Stepwise mutation of a minibinder against an acetyltransferase

The starting design is a 91-residue helical minibinder set against a ribosomal-protein-alanine N-acetyltransferase from the FCB group. Its second helix lies across the target's strands and reaches a helix near the target's C-terminus, which its third helix also meets. All structures and outcomes here are computed, not measured.

Target: MDNSMTPVLVEMIPAHLDQVIKIEKAVFPAPWKRRDFEFARNRENGFCRVVMVECEIAGYVVGFLIGREFHLVNLAIAPDFQRKGLGRKTLKAVFDLLEKMAQVVSLEVRMSNCAAIDLYKKMGFETIAIRKAYYTHPREDALVMLKPLNTRLSDWVSQVFEV

Starting binder: NDEDEEEVEKLKEELDELVEEVNEMENEGKLSKEDRIKINYYIIIIIAIIFELERNEDLSEEERKKLIEALKKYIKLLREFIEEIKKSEDE

In silico complex, binder last:
Amino acid sequence: MDNSMTPVLVEMIPAHLDQVIKIEKAVFPAPWKRRDFEFARNRENGFCRVVMVECEIAGYVVGFLIGREFHLVNLAIAPDFQRKGLGRKTLKAVFDLLEKMAQVVSLEVRMSNCAAIDLYKKMGFETIAIRKAYYTHPREDALVMLKPLNTRLSDWVSQVFEV
Amino acid sequence: NDEDEEEVEKLKEELDELVEEVNEMENEGKLSKEDRIKINYYIIIIIAIIFELERNEDLSEEERKKLIEALKKYIKLLREFIEEIKKSEDE
Repeated sequence: MDNSMTPVLVEMIPAHLDQVIKIEKAVFPAPWKRRDFEFARNRENGFCRVVMVECEIAGYVVGFLIGREFHLVNLAIAPDFQRKGLGRKTLKAVFDLLEKMAQVVSLEVRMSNCAAIDLYKKMGFETIAIRKAYYTHPREDALVMLKPLNTRLSDWVSQVFEV
Repeated sequence: NDEDEEEVEKLKEELDELVEEVNEMENEGKLSKEDRIKINYYIIIIIAIIFELERNEDLSEEERKKLIEALKKYIKLLREFIEEIKKSEDE
């Protein structure tokens, strides 16, 4: 067992942002800017965590919670930490934190991102739709994926009608 | 039944039109970050309802009718929100 790659999710604070932006630019073709992270950090329904491995920022997670639906909008693992199972461990830690707050997790992912799609499927996400031309630079369709946490999809959908 | 299936198909066409309209507004820079979060929430709910209607073979007639009513409600909420954004941009 290799416990040296055990992630800890820590609240994202301004002191983290220089490193977060560095990772963002290294991982994504259309990277978020500092103001995008600040917007998410300053919202009451914003979920912004850095992924700490020992003393280093190895990645981050950003999402928004409305009702009992958590929309995962940004997940990144720094290049030096990739391909070591950290993405899976990070998602597991996120689901544990969301256990009492959310009933479903949703996300969009580029159809060409086979590695991310495979990871999400293994973590219990299911493709529920395609959003045409959702991404730009380059232009690409997105898969919409959804994972129920502690409920059935049918039960969650029924509850949102009554609210 | 055939009436329910026809109604769901009409609602799916309406969703497609609304999503295209949202894409145009995004390209024109008319959507704030707050607007995008709320629009996406409505779209995800609508998509999840449609997925249940099309894939869950165990739905009772009563459950199906409830989901169709929920689908109508959320499409209406999305349309009303889009129109609200457009009205505020004109003022």

Each step mutates the incumbent, the best design so far, and is judged against it.

The first step is N40Y/L67F. In the binder's second helix, Asn40 hydrogen-bonds to target His71 and Arg131; in its third, Leu67 touches target Val157. The variant ranks far lower. No reliable binding pose emerges, so either larger ring could be responsible.

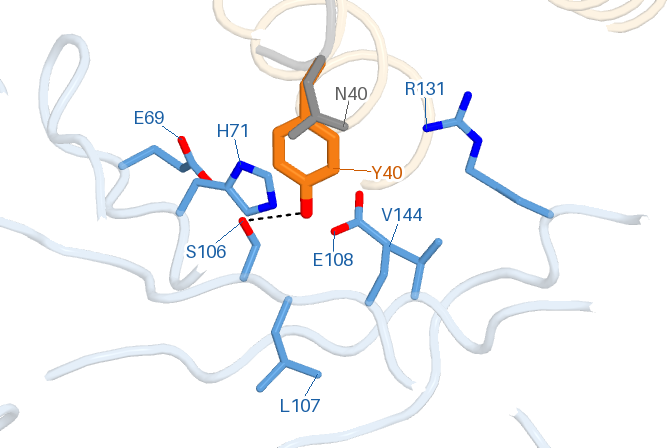
N40Y near target His71, Glu108 and Arg131, with the old side chain gray, the new one orange and target residues blue. Each close-up shows one of several predicted models, with close polar atoms joined by dashes; only those that persist from model to model count as bonds in the text.

I43N/F51I changes two second-helix residues: Ile43, which rests against target Arg131, and Phe51, which covers target Glu126, Ile128 and Leu153. Predicted affinity falls sharply. The complex cannot be modelled with confidence, perhaps because both mutations remove nonpolar surface.

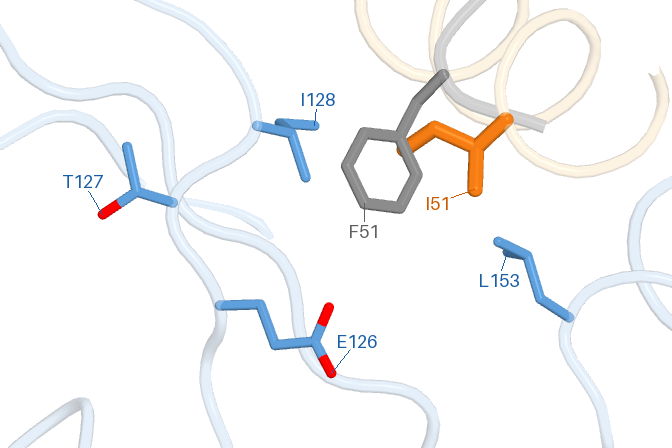
F51I beside target Glu126, Ile128 and Leu153.

Next comes E52M/Y74F. Binder Glu52 lies along target Leu153, Ser154 and Val157, while Tyr74 touches target Val160 and hydrogen-bonds to its backbone. The ranking hardly moves. Met52 keeps the same neighbors and Phe74 loses the hydrogen bond, which seems dispensable or may be offset by a new salt bridge from binder Arg55 to target Glu126.

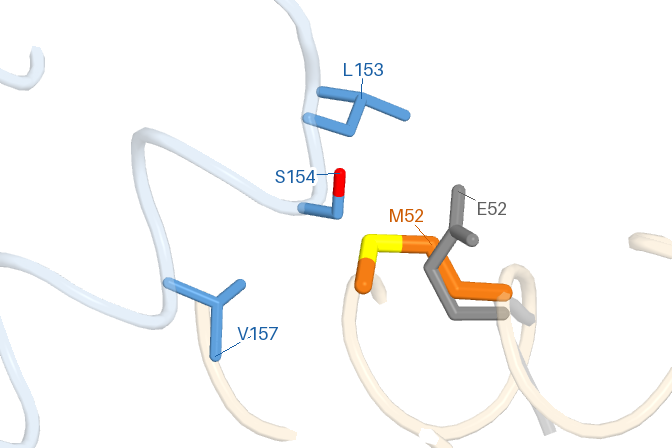
E52M beside target Leu153, Ser154 and Val157.

A48F/F51E replaces Phe51 together with Ala48, which only grazes target Ile128, Leu146, Leu153, Trp156 and Val157. The calculation strongly disfavors the pair. With no dependable pose, one can only suspect that Phe48 crowds this hydrophobic patch or that Glu51 is repelled by target Glu126.

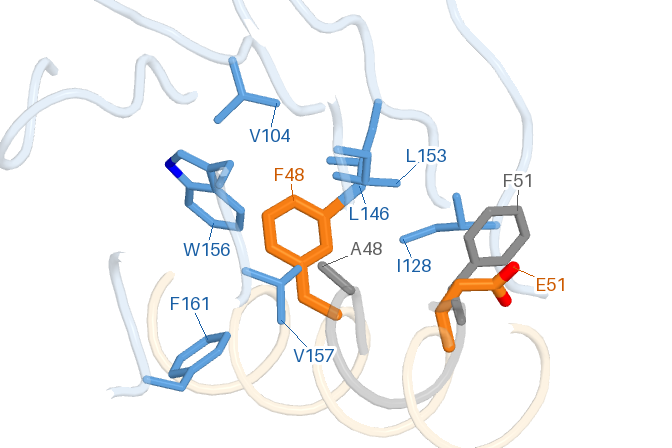
A48F/F51E near target Ile128, Leu153 and Trp156.

I45N/F51L again removes the ring at 51 and also replaces Ile45, which leans on target Trp156 and Val160. This is predicted to weaken binding greatly. The placement is again uncertain; a polar amide may suit that greasy surface poorly, and leucine may cover less than phenylalanine.

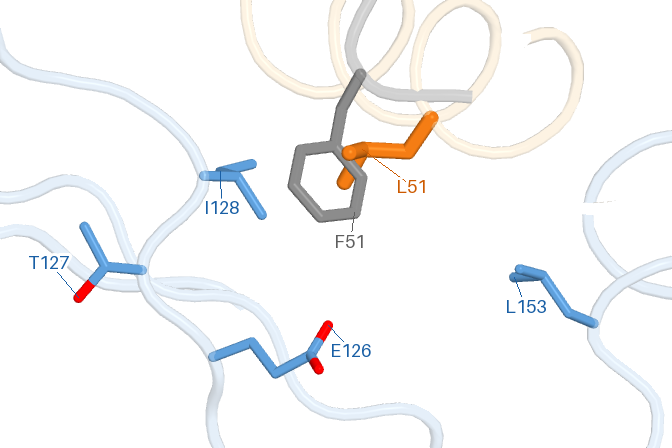
F51L beside target Glu126, Ile128 and Leu153.

F51Y/E52K alters the neighboring residues that share target Leu153. The design ranks lower. Tyr51 hydrogen-bonds to target Glu126 and retains Ile128 and Leu153, but Lys52 bonds to the backbone of target Ser154 and leaves Leu153 and Val157. Binder Ile45 and Tyr74 also lose packing against target Val160, suggesting a looser fit along that helix.

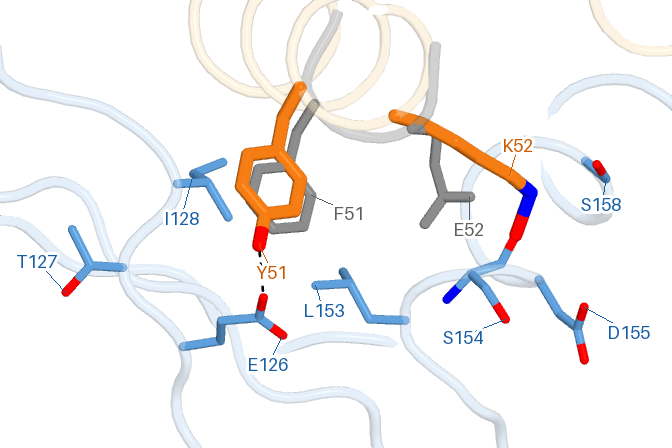
F51Y/E52K near target Glu126, Leu153 and Ser154.

N23K/N40F pairs first-helix Asn23, which just brushes target Lys132, with Asn40, the partner of target His71 and Arg131. Predicted affinity drops steeply. No trustworthy pose is found, as with Tyr40, hinting that this polar site has little room for a ring.

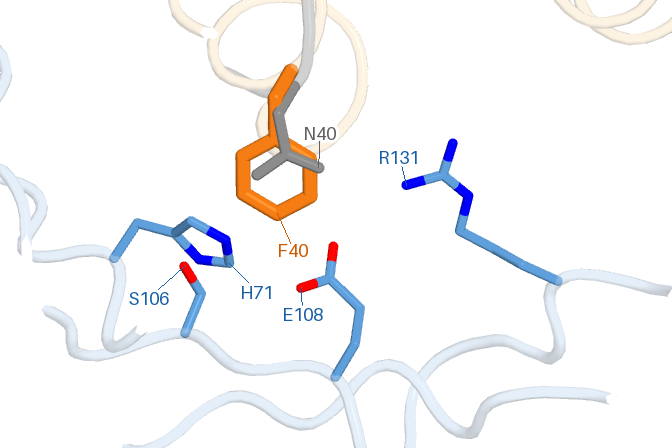
N40F near target His71, Glu108 and Arg131.

In K33G/L67F, binder Lys33 gives up contact with target Phe39 and a salt bridge to target Asp36, while Leu67, on target Val157, is enlarged. The variant ranks higher and becomes the incumbent. Gly33 scarcely reaches the target, but Phe67 spreads over target Val157, Ser158 and Phe161. Binder Asn23 gains a backbone hydrogen bond to target Lys132, while Asn40 loses its bond to His71. Broader packing is a plausible reason, though neither mutation is isolated. Since Phe67 is tolerated here, N40Y is the likelier cause of the first step's result.

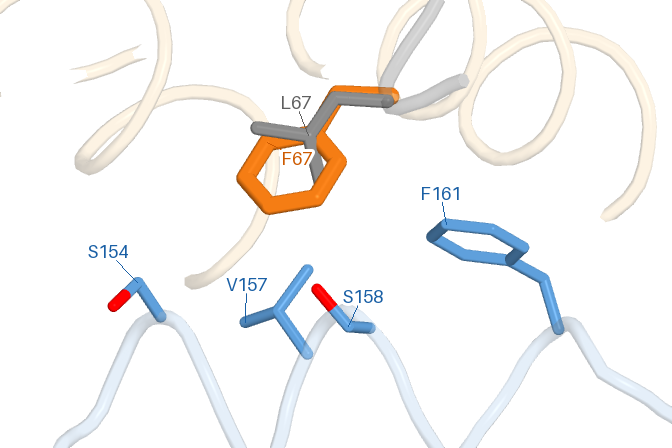
L67F beside target Val157, Ser158 and Phe161.

F51Y/K76Q revisits Phe51, on target Glu126, Ile128 and Leu153, along with Lys76, which has no lasting target contact. The calculation is indifferent. Tyr51 again bonds to Glu126 and Gln76 stays clear. Tyrosine thus seems acceptable, pointing to E52K for the earlier decline, although the background differs.

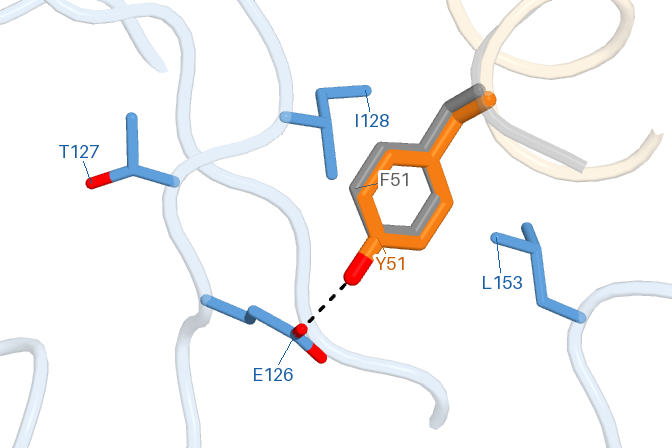
F51Y beside target Glu126, Ile128 and Leu153.

E13K/K66R changes binder Glu13, which is off the interface, and Lys66, which lies against target Phe161. Predicted affinity holds level. Lys13 makes no regular contact and Arg66 keeps Phe161, as one long cationic side chain might be expected to do in place of another.

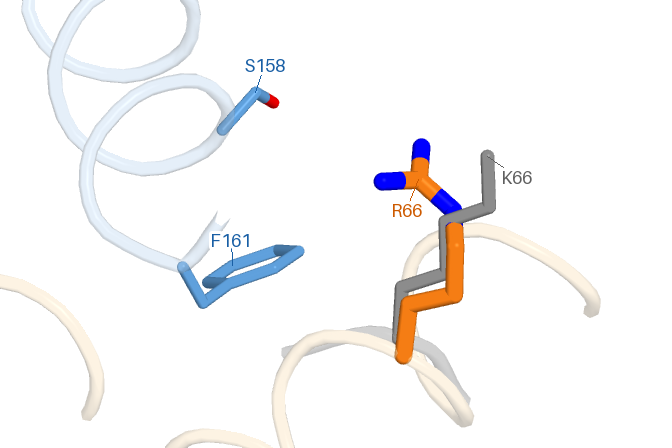
K66R near target Ser158 and Phe161.

E34D/I47Y shortens Glu34, salt-bridged to target Arg43, and enlarges Ile47, which sits on target Ile128, Ala129 and Val144. The pair is predicted to strengthen binding and is carried forward. Asp34 keeps the bridge and adds target Phe39; Tyr47 keeps its neighbors and adds target Arg131. Either may help, since a shorter acid can sit closer and a ring can lie along arginine.

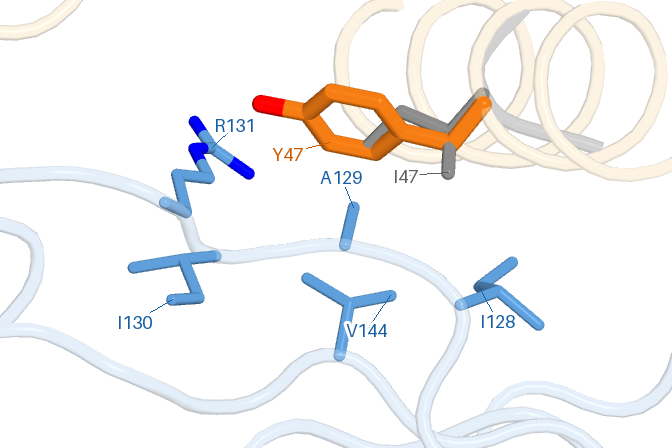
I47Y over target Ile128, Ala129, Arg131 and Val144.

N23W/D34E replaces Asn23, bonded to the backbone of target Lys132, and Asp34, which meets target Phe39 and Arg43. The calculation disfavors it. Trp23 bonds instead to the backbone of target Ala133 and touches Arg139, while Glu34 keeps the bridge but loses Phe39. That loss or the bulky tryptophan could be the cost.

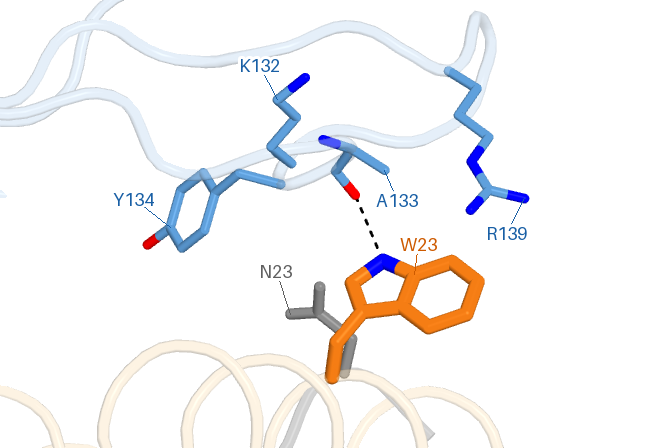
N23W near target Lys132, Ala133 and Arg139.

I44D/F67Y mutates Ile44, against target Ser106, and Phe67, now against target Val157 and Ser158. The rank is essentially unchanged. Asp44 hydrogen-bonds to Ser106 but approaches the like charges of target Glu69 and Glu108, effects that may cancel. Tyr67 touches target Val157 and Phe161.

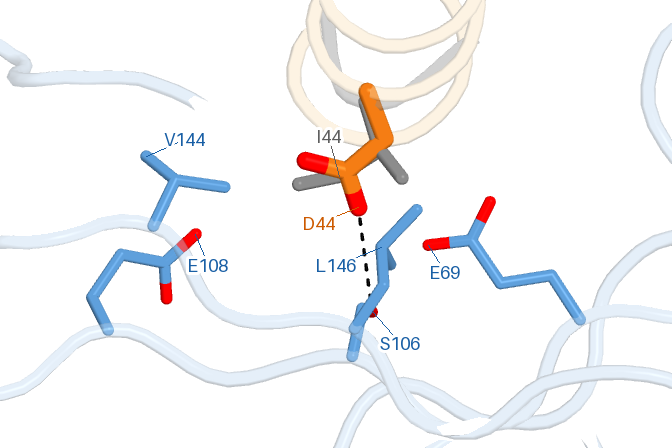
I44D near target Glu69, Ser106 and Glu108.

I44T/I45V trims Ile44, again at target Ser106, and Ile45, at target Trp156 and Val160. Predicted affinity stays about the same. Thr44 makes only faint contact, while Val45 keeps both partners, suggesting that 44 is permissive and a smaller hydrophobe suffices at 45.

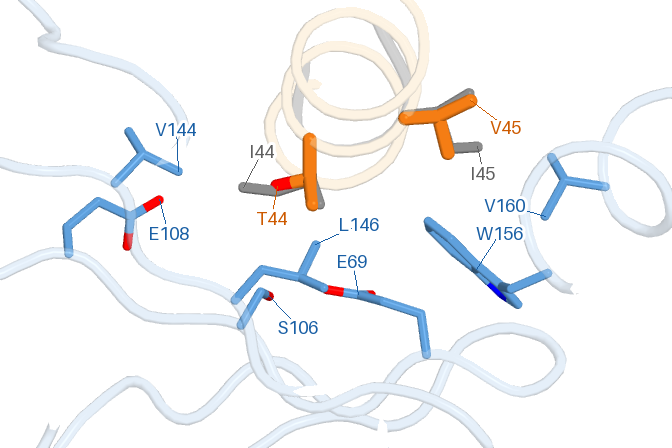
I44T/I45V near target Ser106, Trp156 and Val160.

N40D/I43V changes two binder residues touching target Arg131, with Asn40 also against His71. The variant ranks alongside the incumbent. Val43 keeps its contact, and Asp40 forms a salt bridge with Arg131, perhaps offset by nearby target Glu108.

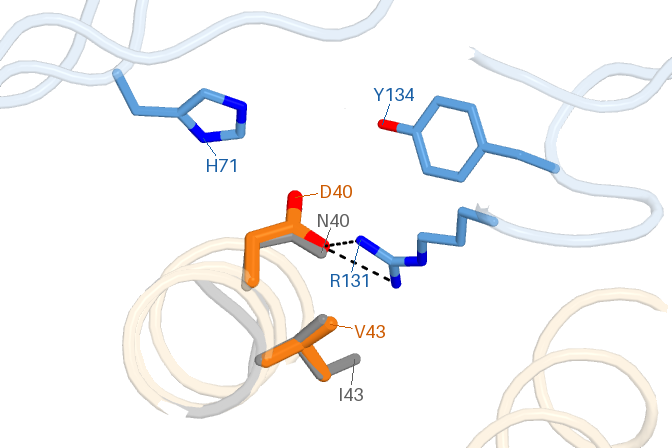
N40D/I43V beside target His71 and Arg131.

V19Q/N40D combines that same Asn40 mutation with one at first-helix Val19, at the fringe of target Arg131. The calculation shows no clear preference. Gln19 hydrogen-bonds to the arginine and Asp40 again bridges to it near Glu108; these added polar contacts may only repay the cost of shedding water.

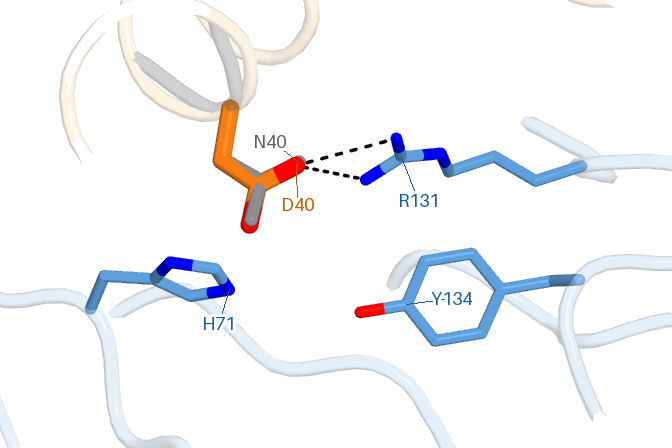
N40D beside target His71 and Arg131.

K73F/Y74M replaces third-helix Lys73, which skims target Phe161, and Tyr74, bonded to the backbone of target Val160. Predicted binding is much as before. Phe73 finds no stable partner and Met74 shifts to Phe161, again suggesting that the tyrosine's hydrogen bond is optional.

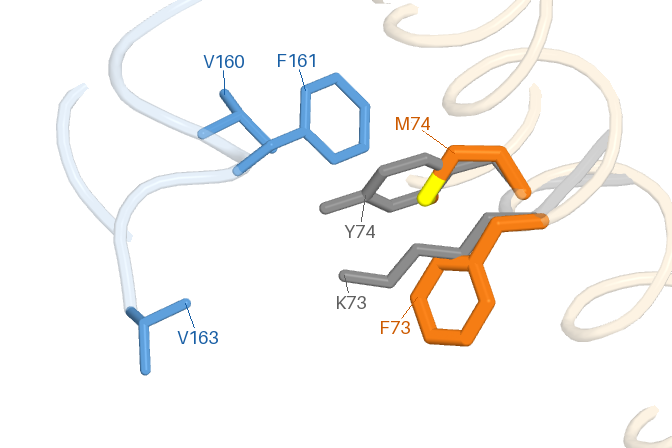
K73F/Y74M near target Val160 and Phe161.

The best design overall carries K33G/E34D/I47Y/L67F. It ranks higher than the start and has a confidently predicted interface.

Final binder: NDEDEEEVEKLKEELDELVEEVNEMENEGKLSGDDRIKINYYIIIIYAIIFELERNEDLSEEERKKFIEALKKYIKLLREFIEEIKKSEDE

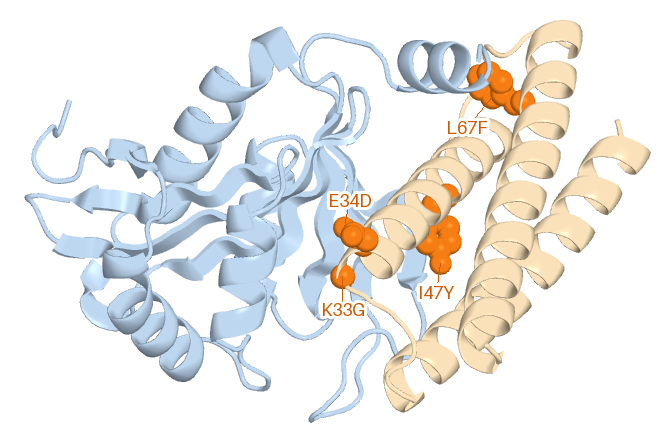
The final complex, with the target pale blue, the binder pale orange and side chains that differ from the start as orange spheres.

The predictions favor a largely hydrophobic second helix, with Ile37 on target Phe39, Phe64 and Ile66, isoleucine or valine at 43 and 45, and phenylalanine or tyrosine at 51 over target Ile128 and Leu153. They favor aromatics at 47, by target Arg131, and at 67, on the target's C-terminal helix, along with aspartate at 34 facing target Arg43. Each arrived with a second mutation, including Gly33, so individual credit is uncertain. Position 40 suits a small polar residue, asparagine or aspartate, while 44 and 74 are forgiving.

The calculation disfavors variants with a ring at 40, a non-aromatic residue at 51, asparagine at 43 or 45, phenylalanine at 48, lysine at 52 or tryptophan at 23, although all were tested in pairs. Extra hydrogen bonds and salt bridges do not reliably raise predicted affinity; both gains come with broader packing.